Mutating a nanobody against thioredoxin

The target is thioredoxin, with this sequence: MSSDLPVVVDFWAPWCGPCKQFAPIFEMVAAPFAERARFVKANTQNETVLGQRYNIRSIPTIAIFHHEQELARVSGAMSPQQLHKWLEEVLGGVGW

The starting nanobody, numbered sequentially along its chain, is: EVQLVESGGGLVQAGGSLRLSCVASGINLENHAQAWYRQPPGNERDWVATIYNDRTGYADSVKGRFTVSRDNAKNTLYLQMNSLEPEDTATYYCWDFSEAIWGQGTLVTVSS

Here is the predicted structure of the unmutated complex.
């Protein structure tokens, strides 16, 4: 049922000031998308292999995955309006 | 080096059709999401259509008239534009959501 949903990942680290400021924005924008995607956070300090595996060169980075393939990414903290618009253009644009 | 090159723009009368192309090099478009955007003269860039594998979607203003497609063998994204209206006049850009890179754009002018 929901196994075909995309996964939106926020790659972050505890030492990253902009990441901490972005976290409440990520959580707030996730709510209207709750039935359309899974939202998770990935701590790149605790899971250093994740940063290497997905070639994360700056944080925060938001990436969207479907069937373990990356279909989109964007780096840098965003306003709630910017993140919502980007998610609608990617996910809403293709029927999620 | 990753590049996206749009082509196919031009002058066309209202009611006419054009097909835009976006040839990618340095990346494989397959399994990424891509989109077409357009920037009308003096306005901000607007979303037009998104494609991800077999999934497509369109802005309300173009739905039913425009079709986005991708030819993976040619690594090329297309936008078929039918029943063109003067309001469709804009520079059209292709975009790959994973590489986050724009092409140079191709100008479409629709005369009444």
């Amino acid at each position: 049922m929901s196994s075909d949903l995309p996964v939106v990942v926020d790659f972050w680290a505890p030492w990253c000031g902009p990441c901490k400021q972005f976290a409440p924005i990520f959580e707030m924008v996730a709510a209207p998308f709750a039935e359309r995607a899974r939202f998770v956070k990935a701590n790149t300090q605790n899971e250093t292999v994740l940063g290497q595996r997905y070639n994360i060169r700056s944080i925060p980075t938001i990436a969207i995955f479907h069937h373990e393939q990356e279909l989109a990414r964007v780096s840098g903290a965003m306003s709630p309006q910017q993140l919502h618009k980007w998610l609608e253009e990617v996910l809403g644009g293709v029927g999620w | 080096e990753v590049q996206l090159v749009e082509s196919g723009g031009g002058l066309v009368q209202a009611g006419g059709s054009l097909r835009l192309s976006c040839v990618a090099s340095g990346i494989n478009l397959e399994n990424h999401a891509q989109a077409w955007y357009r920037q009308p003269p003096g306005n901000e860039r607007d979303w037009v259509a998104t494609i991800y594998n077999d999934r497509t979607g369109y802005a309300d203003s173009v739905k039913g008239r425009f079709t986005v497609s991708r030819d993976n063998a040619k690594n090329t994204l297309y936008l078929q534009m039918n029943s063109l209206e003067p309001e469709d006049t804009a520079t059209y850009y292709c975009w790959d959501f994973s590489e986050a890179i724009w092409g140079q754009g191709t100008l479409v002018t629709v005369s009444s």

All structures and binding outcomes here are computed predictions, not measurements.

Round 1. We begin with R55S in the nanobody's CDR2, and predicted binding is sharply reduced. R55 forms a salt bridge with target D4, hydrogen-bonds to the backbone of target V94, and lies against V94 and W96. Serine is probably too short to do these jobs, and the variant has no reliable pose. The starting design remains the template, our best design so far.

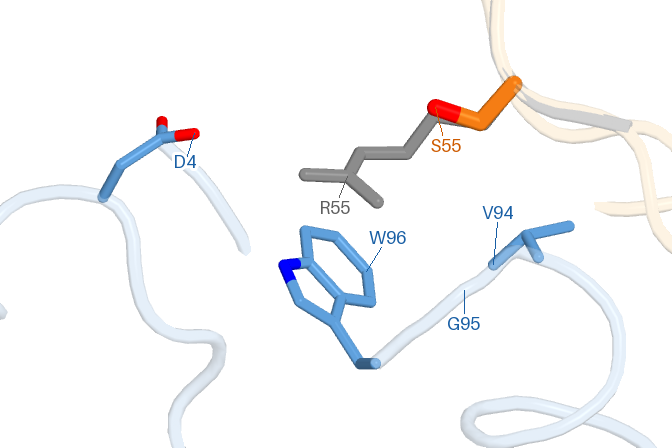
R55S laid onto the template's pose near D4, V94 and W96, with the old side chain gray, the new one orange and target residues blue. Dashes in these pictures mark polar contacts in a single prediction; only those that persist from model to model count as bonds in the text.

Round 2. With T50R, also in CDR2, the modelled interaction gets much weaker. The small threonine hydrogen-bonds to the backbone of target E89 and sits against G93 and V94 on the same helix. Arginine likely needs more room than this spot offers. It yields no trustworthy pose, so we keep T50.

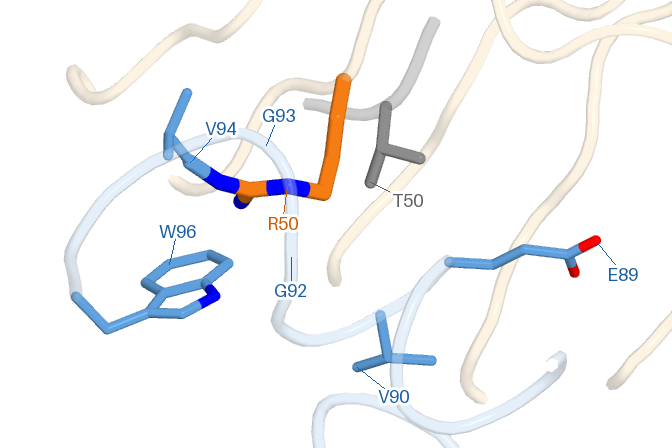
T50R beside target E89, G93 and V94.

Round 3. Next comes Y58H in CDR2, and predicted binding is improved. Both the tyrosine and the smaller histidine only graze target G93, so the contacts do not explain the gain. The design with H58 becomes the template.

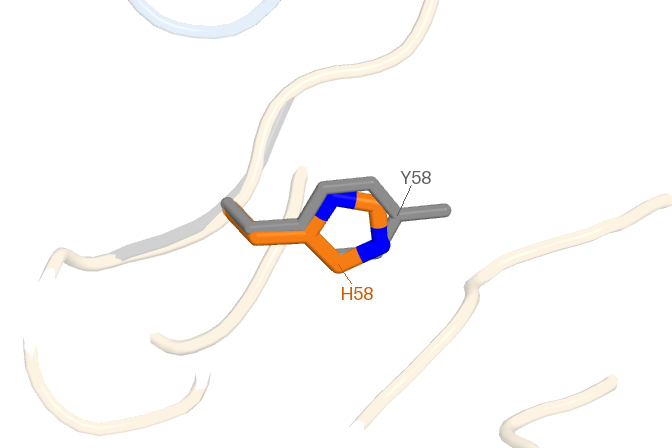
Y58H, with no target residue close enough to be drawn.

Round 4. R55L makes the modelled interaction far weaker, and its pose is uncertain. Leucine could in principle cover target V94 and W96, but its side chain offers neither a charge for D4 nor a hydrogen bond for the V94 backbone. Hydrophobic bulk alone seems insufficient, and the template keeps R55.

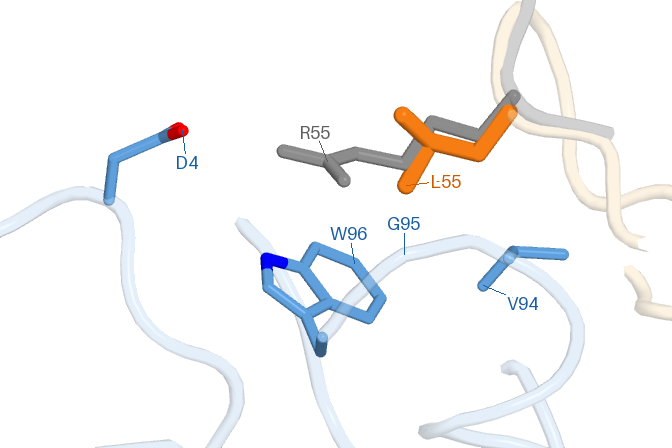
R55L laid onto the template's pose near target D4, V94 and W96.

Round 5. We try R55S again, now alongside H58, and predicted binding is again greatly reduced. No dependable pose replaces the arginine's contacts with target D4, V94 and W96. H58 does not make up for the short serine, and the template stands.

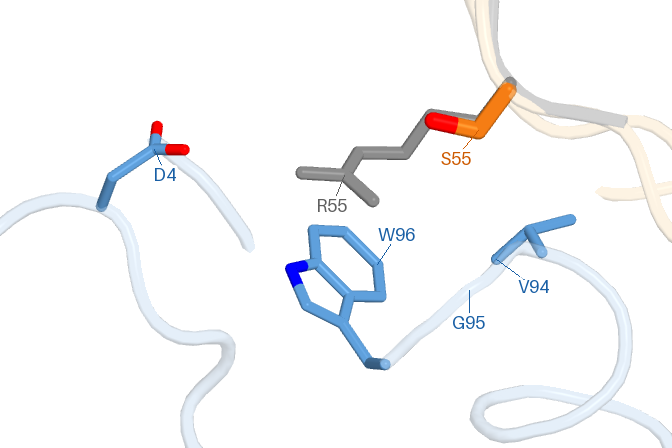
R55S laid onto the template's pose near target D4, V94, G95 and W96.

Round 6. For R55E, the modelled interaction is much weaker, with no settled pose. Glutamate would put a negative charge near target D4, but repulsion cannot be the whole story, since neutral serine and leucine also fare badly. All three probably lack arginine's combination of reach and hydrogen-bond donors at the tip. R55 stays.

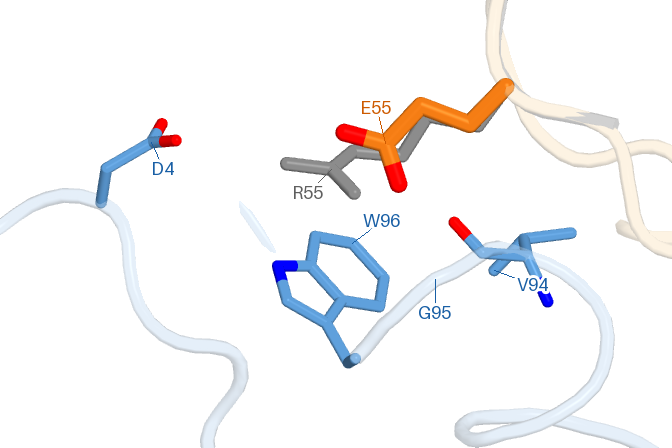
R55E laid onto the template's pose near target D4, V94 and W96.

Round 7. Moving to CDR1, we make A33T, and predicted binding is heavily reduced. A33 shares a backbone-to-backbone hydrogen bond with L71, on a strand of the target. Threonine has the same backbone atoms, but its branched side chain may keep the chains from coming close enough. The variant cannot be placed with confidence, and we retain alanine.

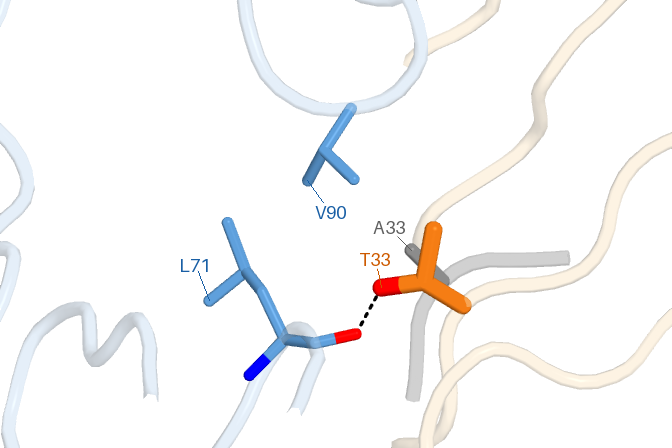
A33T beside target L71 and V90.

Round 8. Back in CDR2, Y52N leaves the modelled interaction far weaker. Y52 hydrogen-bonds to target H66 while resting against H66, L71, V94 and W96. Asparagine can form hydrogen bonds, but presumably lacks the length and broad surface to fill this site. No reliable pose emerges, and the template is unchanged.

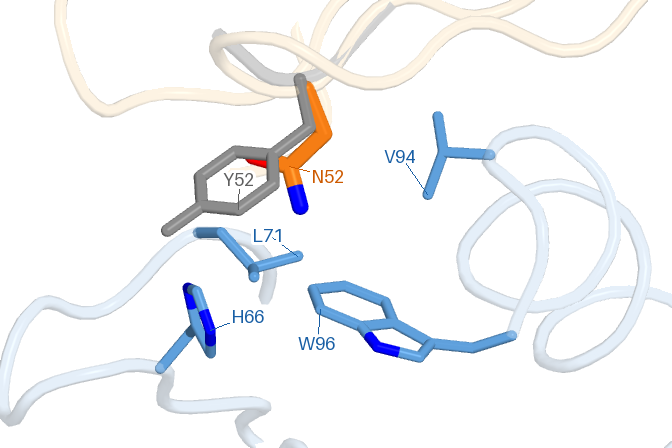
Y52N laid onto the template's pose among target H66, L71, V94 and W96.

Round 9. In CDR3 we make F97Y, and predicted binding is sharply reduced. F97 nestles among target A72, W86, E89 and V90, and its backbone hydrogen-bonds to that of R73. Tyrosine adds only a hydroxyl, yet the pose becomes uncertain. The likely reason is a snug, largely nonpolar pocket with no room or partner for that group. We keep F97.

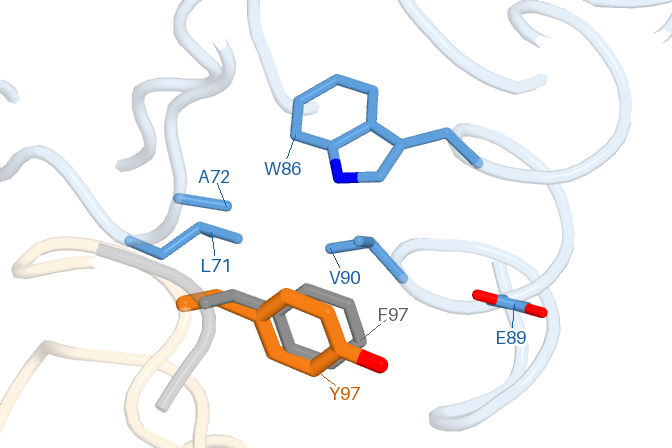
F97Y among target L71, A72, W86, E89 and V90.

Round 10. Under Y52R, the modelled interaction gets much weaker. Arginine has the length that asparagine lacks, but it is flexible and charged, probably a poor substitute for a flat ring against target L71 and W96. It gives no credible pose, and the mutation is dropped.

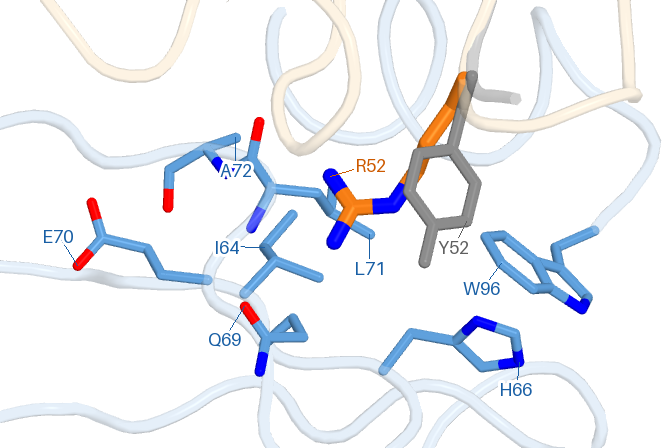
Y52R laid onto the template's pose near target H66, L71 and W96.

Round 11. Y52F also leaves predicted binding greatly reduced. This time we have a pose to inspect: the ring still lies against target H66, L71 and W96, but the hydrogen bond to H66 and the contact with V94 are gone. A new hydrogen bond from nanobody N53 to target Q69 does not compensate. Together with rounds 8 and 10, this suggests that the site needs both the ring and its hydroxyl, so Y52 stays.

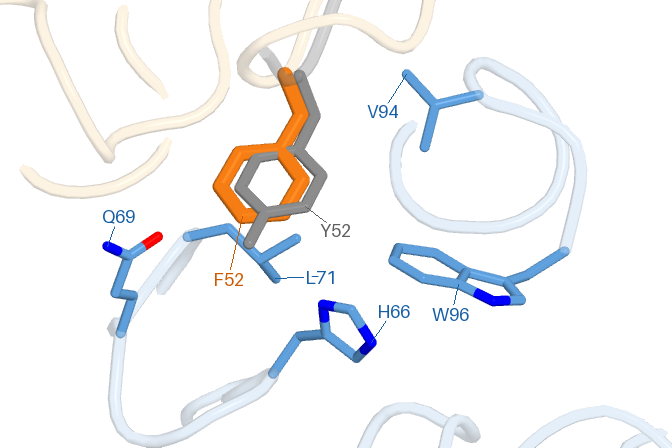
Y52F among target H66, Q69, L71, V94 and W96.

Round 12. We turn to G57N in CDR2, and the modelled interaction is far weaker. G57 makes a backbone-to-backbone hydrogen bond with target G93, near the end of the helix. Two glycines can approach very closely, and an asparagine side chain may prevent that. The pose is unreliable, and the template stands.

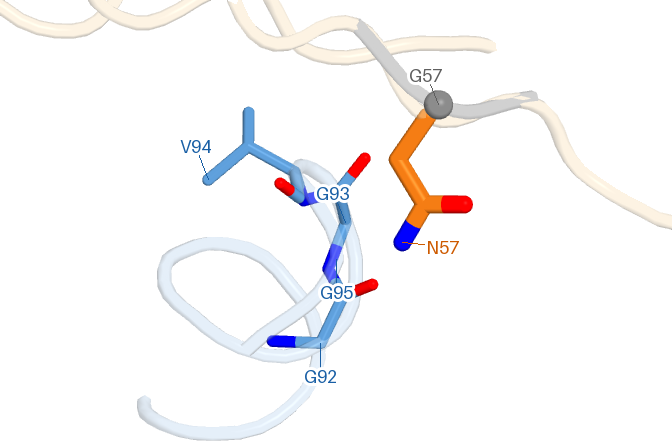
G57N laid onto the template's pose near target G92, G93 and V94.

Round 13. With G57P, predicted binding is again heavily reduced, and no clear pose appears. Proline adds bulk, restricts the backbone and removes its amide hydrogen, any of which could disturb the pairing with target G93. We discard it.

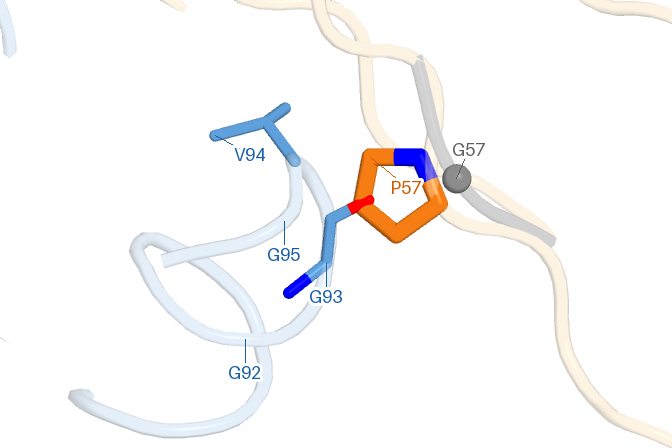
G57P laid onto the template's pose near target G92, G93 and V94.

Round 14. G57S makes the modelled interaction much weaker too. Even this small side chain leaves no dependable pose in place of the pairing with target G93. The three substitutions together suggest that the position needs glycine's lack of a side chain, or the backbone shapes it allows. G57 is retained.

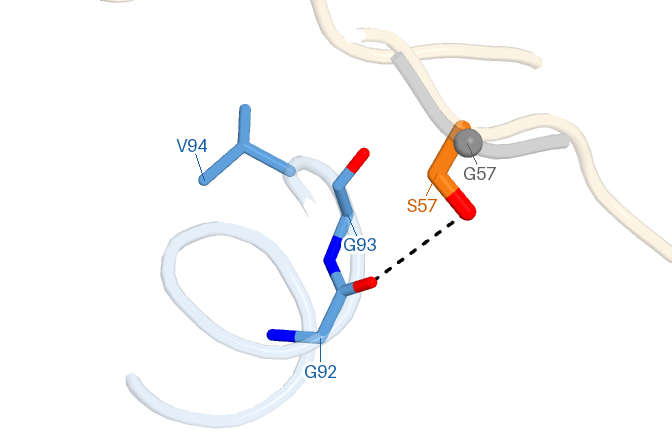
G57S beside target G92, G93 and V94.

Round 15. One position earlier in CDR2, we make T56F, and the modelled interaction gets stronger. Like the threonine, the larger, nonpolar phenylalanine only brushes target G93 and V94, while nanobody Y52 loses its contact with V94. These contacts do not account for the gain. They do hint that the lost H66 hydrogen bond mattered more than the lost V94 contact in round 11. F56 joins H58 in the template.

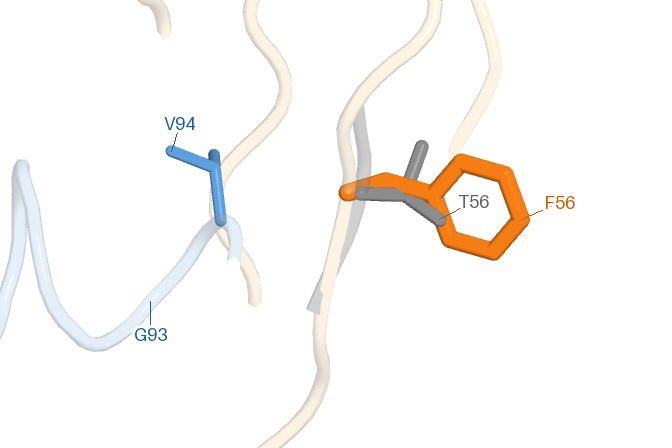
T56F beside target G93 and V94.

Round 16. We repeat F97Y on this template, and predicted binding is once more sharply reduced, with no trustworthy pose. The pocket formed by target A72, W86, E89 and V90 still appears to reject the hydroxyl, so F97 stays.

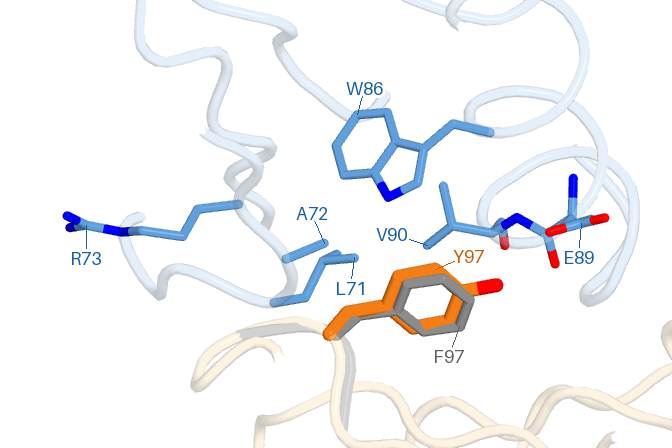
F97Y laid onto the template's pose among target A72, R73, W86, E89 and V90.

The best design overall carries Y58H and T56F, and its predicted binding is improved over the start: EVQLVESGGGLVQAGGSLRLSCVASGINLENHAQAWYRQPPGNERDWVATIYNDRFGHADSVKGRFTVSRDNAKNTLYLQMNSLEPEDTATYYCWDFSEAIWGQGTLVTVSS

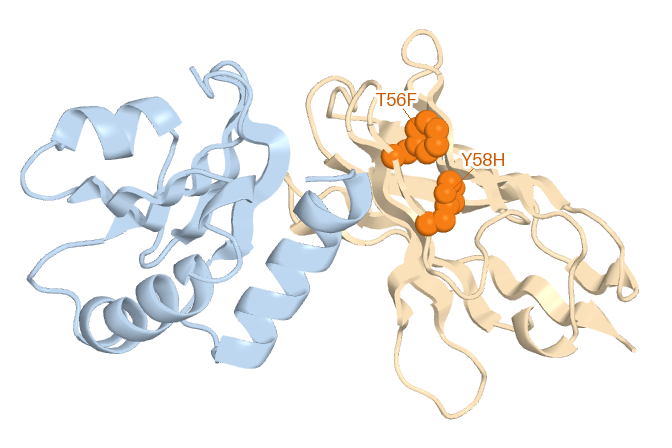
The whole final complex, with the target pale blue, the nanobody pale orange and the side chains that differ from the start as orange spheres.

So what does this thioredoxin want from a binder? The final interface is modelled with confidence, and it spans the target's strand residues H66 and Q69 to R73, the helix from W86 to V94, and W96 at the tail. The predictions favor two aromatic anchors on the nanobody: F97, without a hydroxyl, in the pocket beside target W86 and V90, and Y52, with its hydroxyl, reaching target H66. Where the chains come close, they favor small residues: A33 against target L71, T50 against the helix, and G57 against target G93.

They also favor arginine at nanobody position 55. Its salt bridge to target D4 is absent from the final model, so its hydrogen bond to the V94 backbone and its contact with V94 and W96 may be the more lasting contribution. Further support comes from nanobody residues we never vary: framework Y37 and CDR3 S98 hydrogen-bond to target E89 and E70 respectively, framework W47 rests on E89 and G93, and N31 touches Q69.

The predictions argue against adding bulk at nanobody positions 33, 50 and 57, replacing R55, or interchanging tyrosine and phenylalanine at either anchor. They favor preserving that core and exploring its rim, where F56 and H58 improve predicted binding for reasons the contacts leave open.